Substitutions in a nanobody designed against an Actinomycetes carrier domain-containing protein

The target was a carrier domain-containing protein from Actinomycetes, possibly one domain of it.

Target sequence: MVSGPTELEHVLTRLEILLNDVWDQRPAGAATSATAPLVSLGVDSLTLALLLDKVGREFHIDWTADTPPGAASSLRSIADLVLRRDGGGATAAEA

Starting nanobody sequence: DVQLQASGGGSVQAGGSLRLSCVASQNLDDDWMLGWYRQVPGSQRERVALIRRAIIGYAGSVEGRFTISRDNAKNSIYLQMNNLKPEDSAVYYCRAKYRGTYWGQGTQVTVSS

Co-folded model of the target and the binder:
């Protein structure tokens, strides 16, 4: 289930901030495409792992329950996963 | 208050393998962020590999050649290093992070061409 544009925009903004926090050797302009695979932007698996750890802590995702997203994922596909987990359970927050 | 003891370094020829070990003075369960870093004199310490819960990652320069693992029963972290290259020569440090950050004393890896 996809949340409204404001929630998607919020999650994408957080993902970009978190990626920037962990990306030591970021090429100029690399994070301008939310739909490009992270590997194509130059994100190695270490940077992805640091991102996923921060995402799990912020959005309360237990990666041991599922296979973590791989480097072929994009910020958008990770955002969709974050929103799907929030929307897939009982959504008391919408009340 | 966590002490980390690193070992397993040494000298090898290019193409060789080494296995680094790091033993902690207390339990390193799944909540700990465990990792290996390396440093060449005059340079910043760089990240090599990390593991926490189901998340594992490697610097691009070592991906496919190095494998991080842990054995919680032995309070230990490992780095299996295969197909070693001269540019892998460095002091390797294990690191464990939970609330605080703790470093091992380092173990020298020297790879000759």
């Amino acid at each position: 289930m996809v949340s409204g544009p404001t929630e998607l925009e919020h999650v994408l903004t957080r993902l970009e901030i978190l990626l920037n926090d962990v990306w030591d050797q970021r090429p100029a302009g690399a994070a301008t495409s939310a739909t490009a695979p992270l590997v194509s932007l130059g994100v190695d698996s270490l940077t992805l792992a640091l991102l996923l750890d921060k995402v799990g802590r912020e959005f309360h995702i237990d990666w041991t329950a599922d296979t973590p997203p791989g480097a072929a994922s994009s910020l958008r596909s990770i955002a969709d996963l974050v929103l799907r987990r929030d929307g897939g359970g009982a959504t008391a927050a919408e009340a | 208050d966590v002490q980390l003891q690193a070992s397993g370094g040494g000298s090898v020829q290019a193409g060789g393998s080494l296995r680094l070990s790091c033993v902690a003075s207390q339990n390193l369960d799944d909540d700990w962020m465990l990792g290996w870093y390396r440093q060449v004199p005059g340079s910043q310490r760089e990240r090599v590999a990390l593991i926490r819960r189901a998340i594992i990652g490697y610097a691009g320069s070592v991906e496919g050649r190095f494998t991080i693992s842990r054995d919680n029963a032995k309070n230990s972290i490992y780095l299996q290093m295969n197909n070693l290259k001269p540019e892998d020569s460095a002091v390797y440090y294990c690191r464990a992070k939970y609330r605080g950050t703790y470093w091992g004393q380092g173990t020298q890896v020297t790879v000759s061409s």

Nothing was measured; all structures and outcomes described here were computed predictions.

Step 1 tested I55D in the binder's CDR2 (numbering is sequential along each chain). Ile55 had packed against target Ala49, Leu52, Asp53 and Trp63. The variant's predicted affinity decreased sharply, and no reliable complex was obtained. A carboxylate was probably costly to bury in this largely nonpolar patch, especially beside the like charge of Asp53.

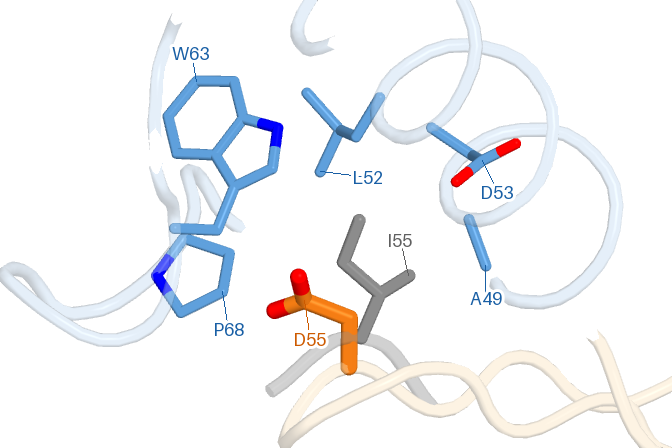
I55D superposed on the earlier pose, with the old side chain gray, the new one orange, and target Ala49, Leu52, Asp53, Trp63 and Pro68 blue. Only one of the repeated predictions is pictured each time, with dashes for its possible hydrogen bonds; the description keeps to bonds found in a majority of the models.

Step 2 introduced I56P at a residue that had only grazed target Ser45 and Ala49. Modelled affinity worsened. Pro56 made no persistent contact, binder Ala54 lost target Thr64, and binder Ile55 lost target Ala49 and Leu52. Proline's constrained backbone may have shifted its neighbours out of place.

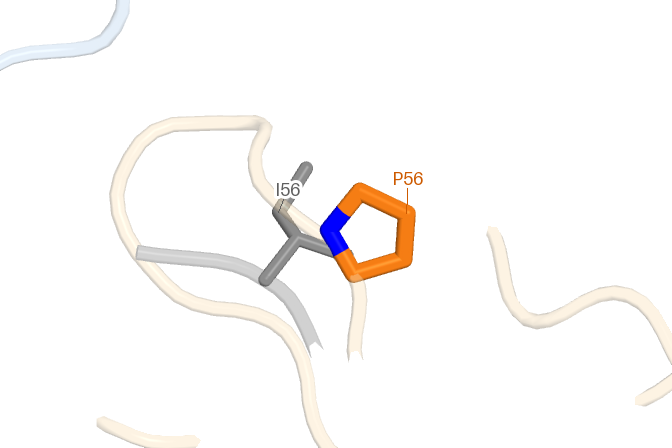
I56P, with no target residue near enough to be drawn.

Step 3 combined R52K+G57T. Arg52 had formed a salt bridge with target Asp53 while lying near the like-charged target Arg57, and Gly57 had brushed target Ser45, Leu46 and Ala49. The pair was predicted to make binding far weaker. No dependable pose emerged; threonine may have crowded the space beside position 57, but the two effects were not separated.

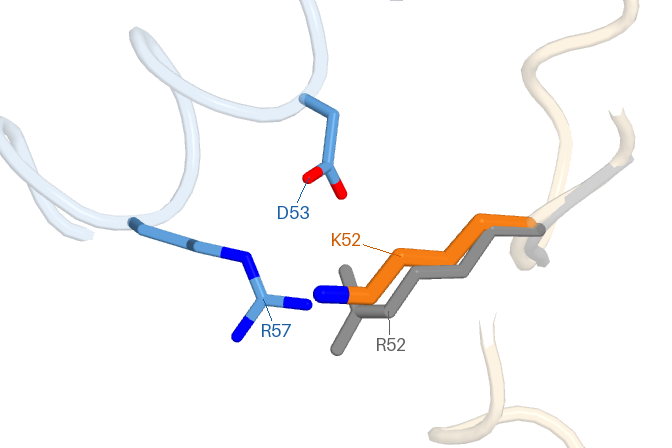
R52K superposed on the earlier pose, with target Asp53 and Arg57.

Step 4 tested L50R+R52K. Binder Leu50, in CDR2, had rested on target Leu46, Ala49 and Leu50, and Arg52 had paired with target Asp53. The variant's computed affinity fell steeply, and its placement became uncertain. Putting a charge against a hydrophobic helix face was a plausible cause, although Lys52 could have contributed.

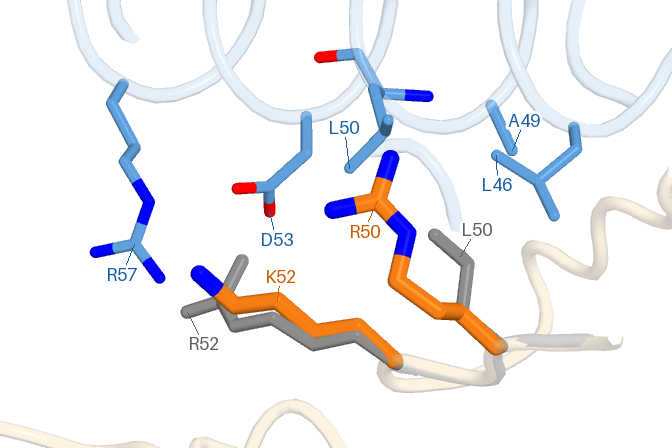
L50R+R52K superposed on the earlier pose, with target Leu46, Ala49, Leu50, Asp53 and Arg57.

Step 5 introduced G57F+A59V. Both original residues had made only glancing contact, Gly57 with target Ser45, Leu46 and Ala49, and Ala59 with target Asp44 and Leu46. Predicted affinity worsened greatly, with no well-defined complex. Larger side chains on either side of binder Tyr58 may have kept its backbone from reaching the target.

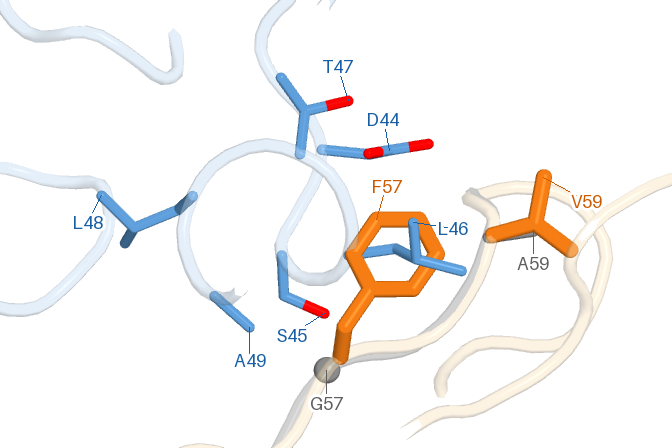
G57F+A59V superposed on the earlier pose, with target Asp44 through Ala49.

Step 6 paired G57P+Y58N. Gly57 had skimmed the target helix, while the backbone of Tyr58 had hydrogen-bonded to target Ser45 and to the backbone of Leu46. The substitutions were predicted to make the nanobody bind much worse, and it could not be placed reliably. Asparagine could in principle have kept those bonds, so distortion by proline seemed the likelier cause.

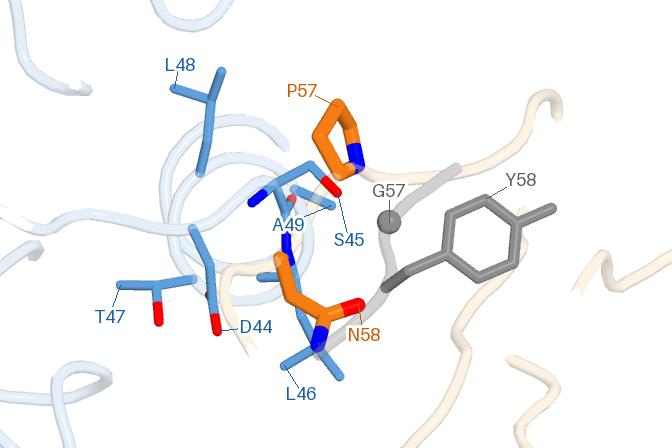
G57P+Y58N superposed on the earlier pose, with target Asp44 through Ala49.

Step 7 tested L50P+Y58W, replacing the leucine that lay on target Leu46, Ala49 and Leu50 and the tyrosine whose backbone bonded to target Ser45 and Leu46. The variant's expected affinity decreased sharply, leaving no trustworthy pose. Proline may have removed packing and disturbed the binder's strand, though a role for the bulky tryptophan was not excluded.

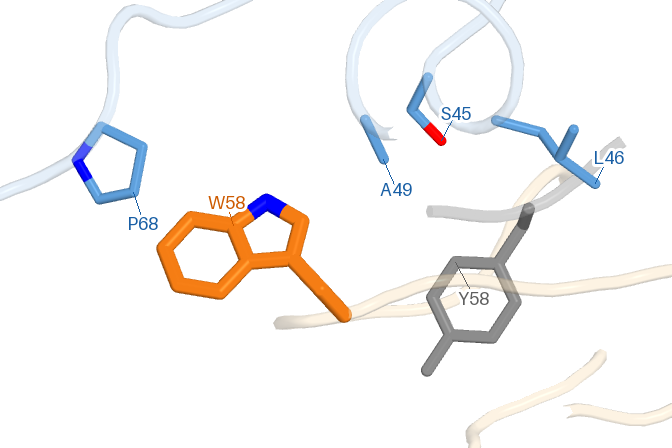
Y58W superposed on the earlier pose, with target Ser45, Leu46, Ala49 and Pro68.

Step 8 introduced R52V+R53K. Binder Arg52 had paired with target Asp53 close to target Arg57, and binder Arg53 had formed a salt bridge with target Asp62 and leaned on Thr64. Predicted affinity improved, and the variant became the incumbent. Val52 packed against target Asp53, Lys53 had no lasting contact, and binder Met33 in CDR1 gained packing against target Leu50. Relief of repulsion from Arg57, together with the added packing, may have outweighed the lost salt bridges, but neither substitution was tested alone.

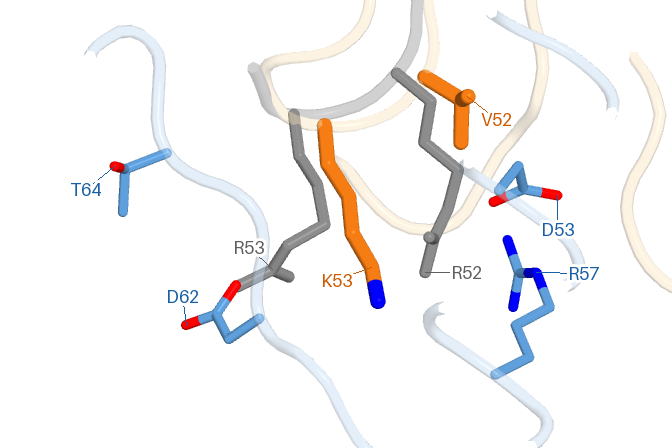
R52V+R53K, with target Asp53, Arg57, Asp62 and Thr64.

Step 9 applied V52N to the valine resting against target Asp53. It was predicted to make binding weaker than the incumbent's. Asn52 scarcely reached Asp53, binder Met33 lost target Leu50, and binder Leu50 lost target Ala49, although binder Ala54 gained target Trp63. A compact nonpolar side chain appeared to support the surrounding packing better than a polar one of similar size.

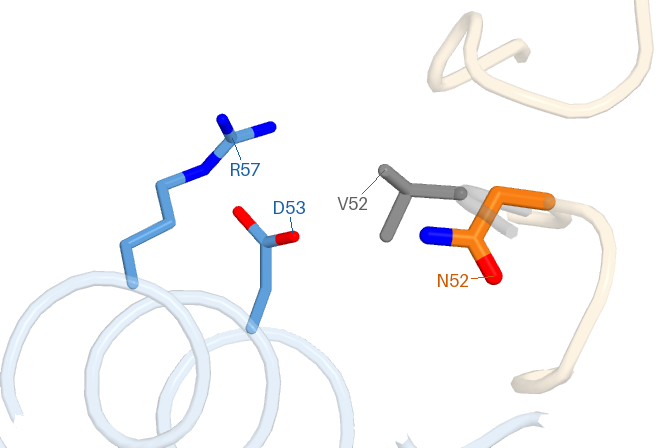
V52N, with target Asp53 and Arg57.

Step 10 combined D31L+L50W. Asp31 in CDR1 had hydrogen-bonded through its backbone to target Arg57, and binder Leu50 had covered target Leu46, Ala49 and Leu50. The variant's modelled affinity dropped steeply, and no binding mode was established. Tryptophan was perhaps too large for this site, and removing a negative charge near Arg57 may have added to the loss.

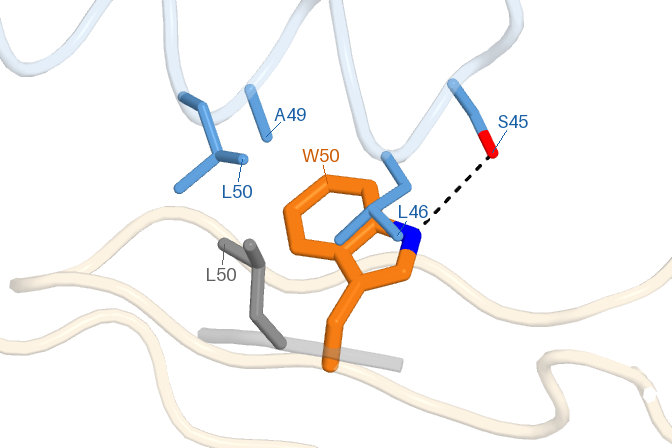
L50W, with target Ser45, Leu46, Ala49 and Leu50.

Step 11 tested I56V+G57L. Both original residues had lightly touched target Ser45 and Ala49, and Gly57 also Leu46. Computed affinity worsened greatly, without a reliable pose. Threonine, phenylalanine, proline and leucine at position 57 had each accompanied a large loss, suggesting a need for glycine's small size or flexibility, although each came with a second substitution.

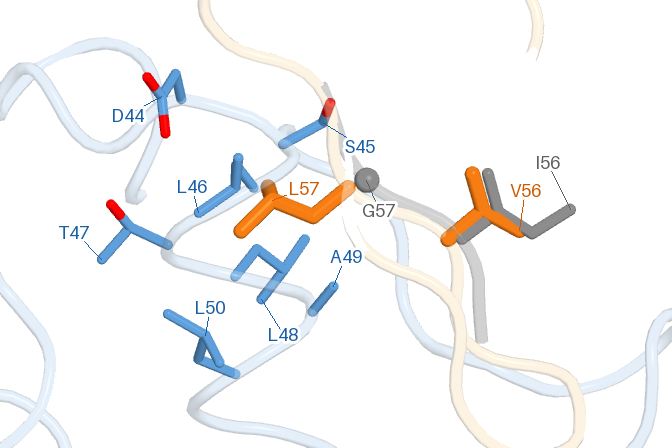
I56V+G57L superposed on the earlier pose, with target Asp44 through Leu50.

Step 12 introduced Y58D where the binder's backbone had bonded to target Ser45 and Leu46. The substitution was predicted to make the nanobody bind worse. Asp58 kept those bonds and added a side-chain hydrogen bond to Ser45, but binder Glu63 in the framework lost its own bond to that serine. The carboxylates may have competed for one partner, and extra negative charge near target Asp44 may have been unfavourable.

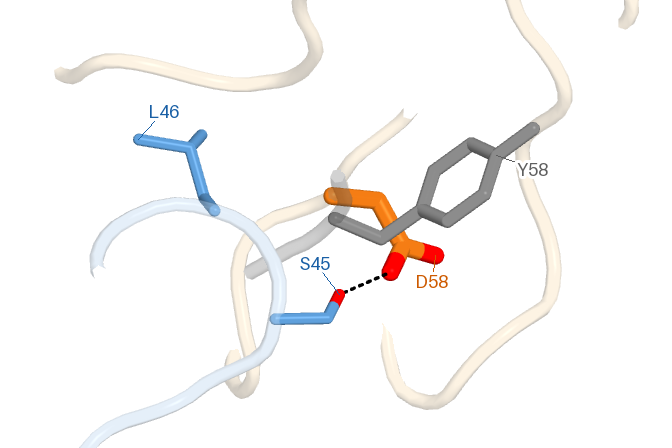
Y58D, with target Ser45 and Leu46.

Step 13 tested I55L at the isoleucine contacting target Ala49, Leu52, Asp53 and Trp63. The variant's predicted affinity increased, and it became the incumbent, carrying R52V+R53K+I55L. Leu55 still packed against target Leu52, Asp53 and Trp63, but no longer Ala49. The contacts did not explain the gain; leucine's different branching may simply have fitted the patch better.

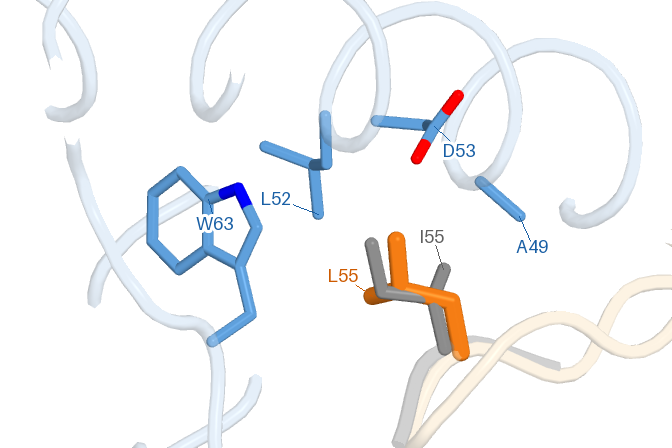
I55L, with target Ala49, Leu52, Asp53 and Trp63.

Step 14 paired L50P+I56L. In the incumbent, binder Leu50 had lain against target Leu46 and Leu50, and Ile56 had grazed target Ser45 and Ala49. Expected affinity worsened sharply, and the complex was poorly defined. As in step 7, proline at position 50 was the likelier cause, since the accompanying change was conservative.

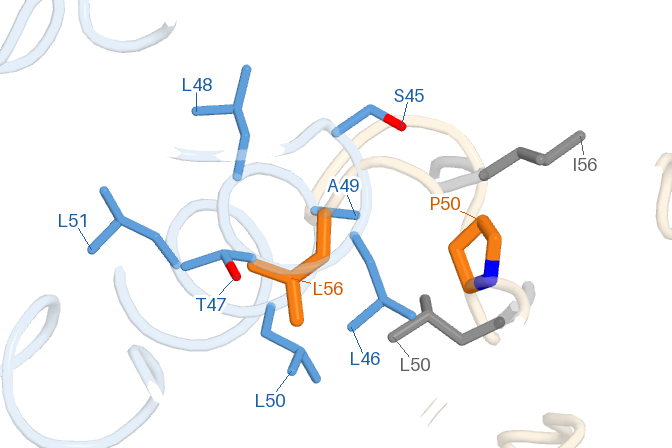
L50P+I56L superposed on the earlier pose, with target Ser45 through Leu51.

Step 15 introduced I56M at the same marginal contact with target Ser45 and Ala49. It was predicted to make little difference to binding and was not retained. Met56 touched those residues just as lightly, while binder Leu55 gained packing against target Pro68. The side chain at position 56 seemed to matter little as long as the backbone was undisturbed.

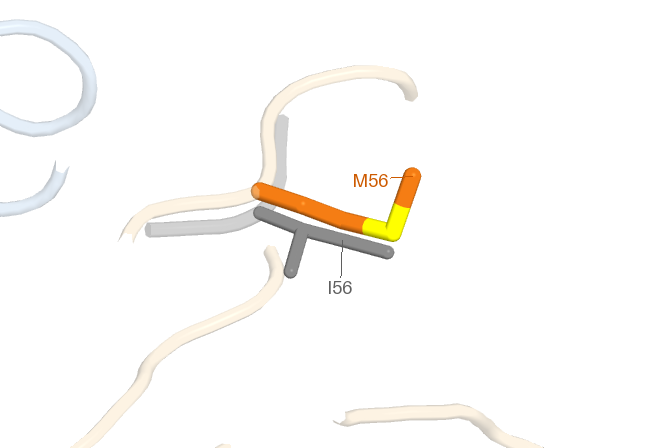
I56M, with no target residue near enough to be drawn.

Step 16 tested A54R at a CDR2 alanine that had rested on target Thr64. The variant's modelled affinity was roughly maintained, and the incumbent stood. Arg54 gave up that packing and only brushed target Trp63, suggesting an edge position where a long side chain could turn toward solvent.

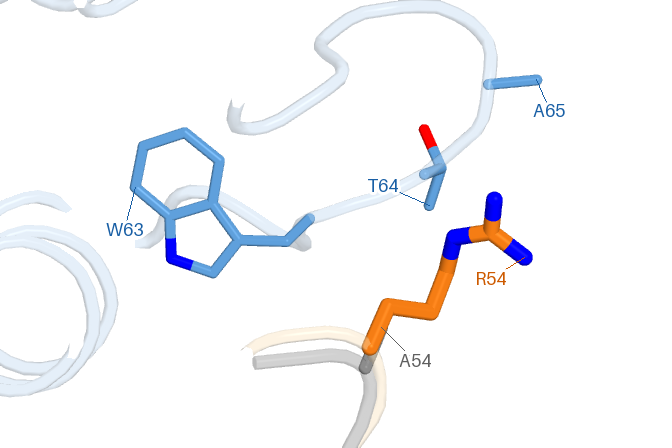
A54R, with target Trp63, Thr64 and Ala65.

Step 17 combined L50I+K53G. Binder Leu50 had packed against target Leu46 and Leu50, whereas Lys53 had lacked a stable partner. Predicted affinity improved, and both substitutions were kept. Ile50 reached target Ala49 as well as both leucines, Gly53 made no persistent contact, and binder Leu55 gained target Pro68. Isoleucine may have covered the helix more fully, or glycine may have let the loop settle; their contributions were not separated.

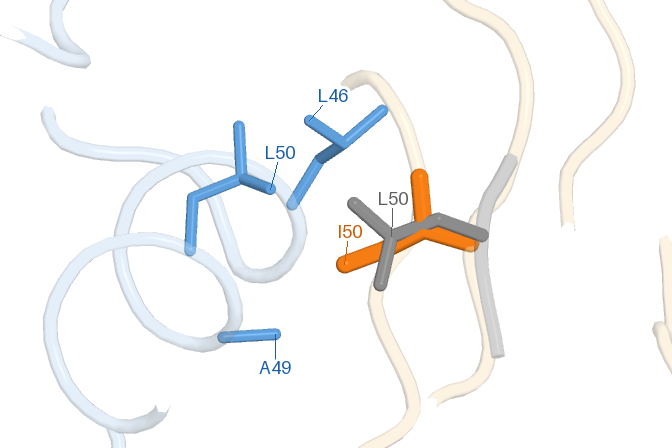
L50I, with target Leu46, Ala49 and Leu50.

The best design overall carried L50I+R52V+R53G+I55L, all in CDR2. It was predicted to bind far better than the starting nanobody, and its interface was modelled with confidence.

Final sequence: DVQLQASGGGSVQAGGSLRLSCVASQNLDDDWMLGWYRQVPGSQRERVAIIVGALIGYAGSVEGRFTISRDNAKNSIYLQMNNLKPEDSAVYYCRAKYRGTYWGQGTQVTVSS

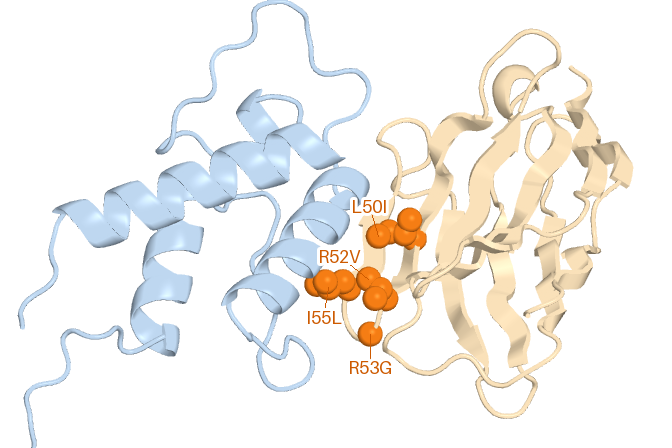
The whole final complex, with the target pale blue, the binder pale orange and the side chains that differ from the start as orange spheres.

Taken together, the predictions favoured moderately sized aliphatic side chains against the target's helical face: isoleucine at binder position 50 on target Leu46, Ala49 and Leu50, valine at 52 on target Asp53, and leucine at 55 among target Leu52, Asp53, Trp63 and Pro68. They also favoured keeping binder Gly57 and Tyr58, in the segment where the backbones of Tyr58 and Gly60 and the side chain of Glu63 hydrogen-bonded to target Asp44 through Leu46. Binder Asp31, Met33 and Arg47 completed the interface, though none was varied alone. Position 54 tolerated arginine, position 56 tolerated methionine, and the starting salt bridges at 52 and 53 appeared dispensable. The predictions disfavoured aspartate at 55 or 58, asparagine in place of Val52 and proline at 56, as well as, on the evidence of paired substitutions only, replacement of Gly57 and arginine, tryptophan or proline at 50.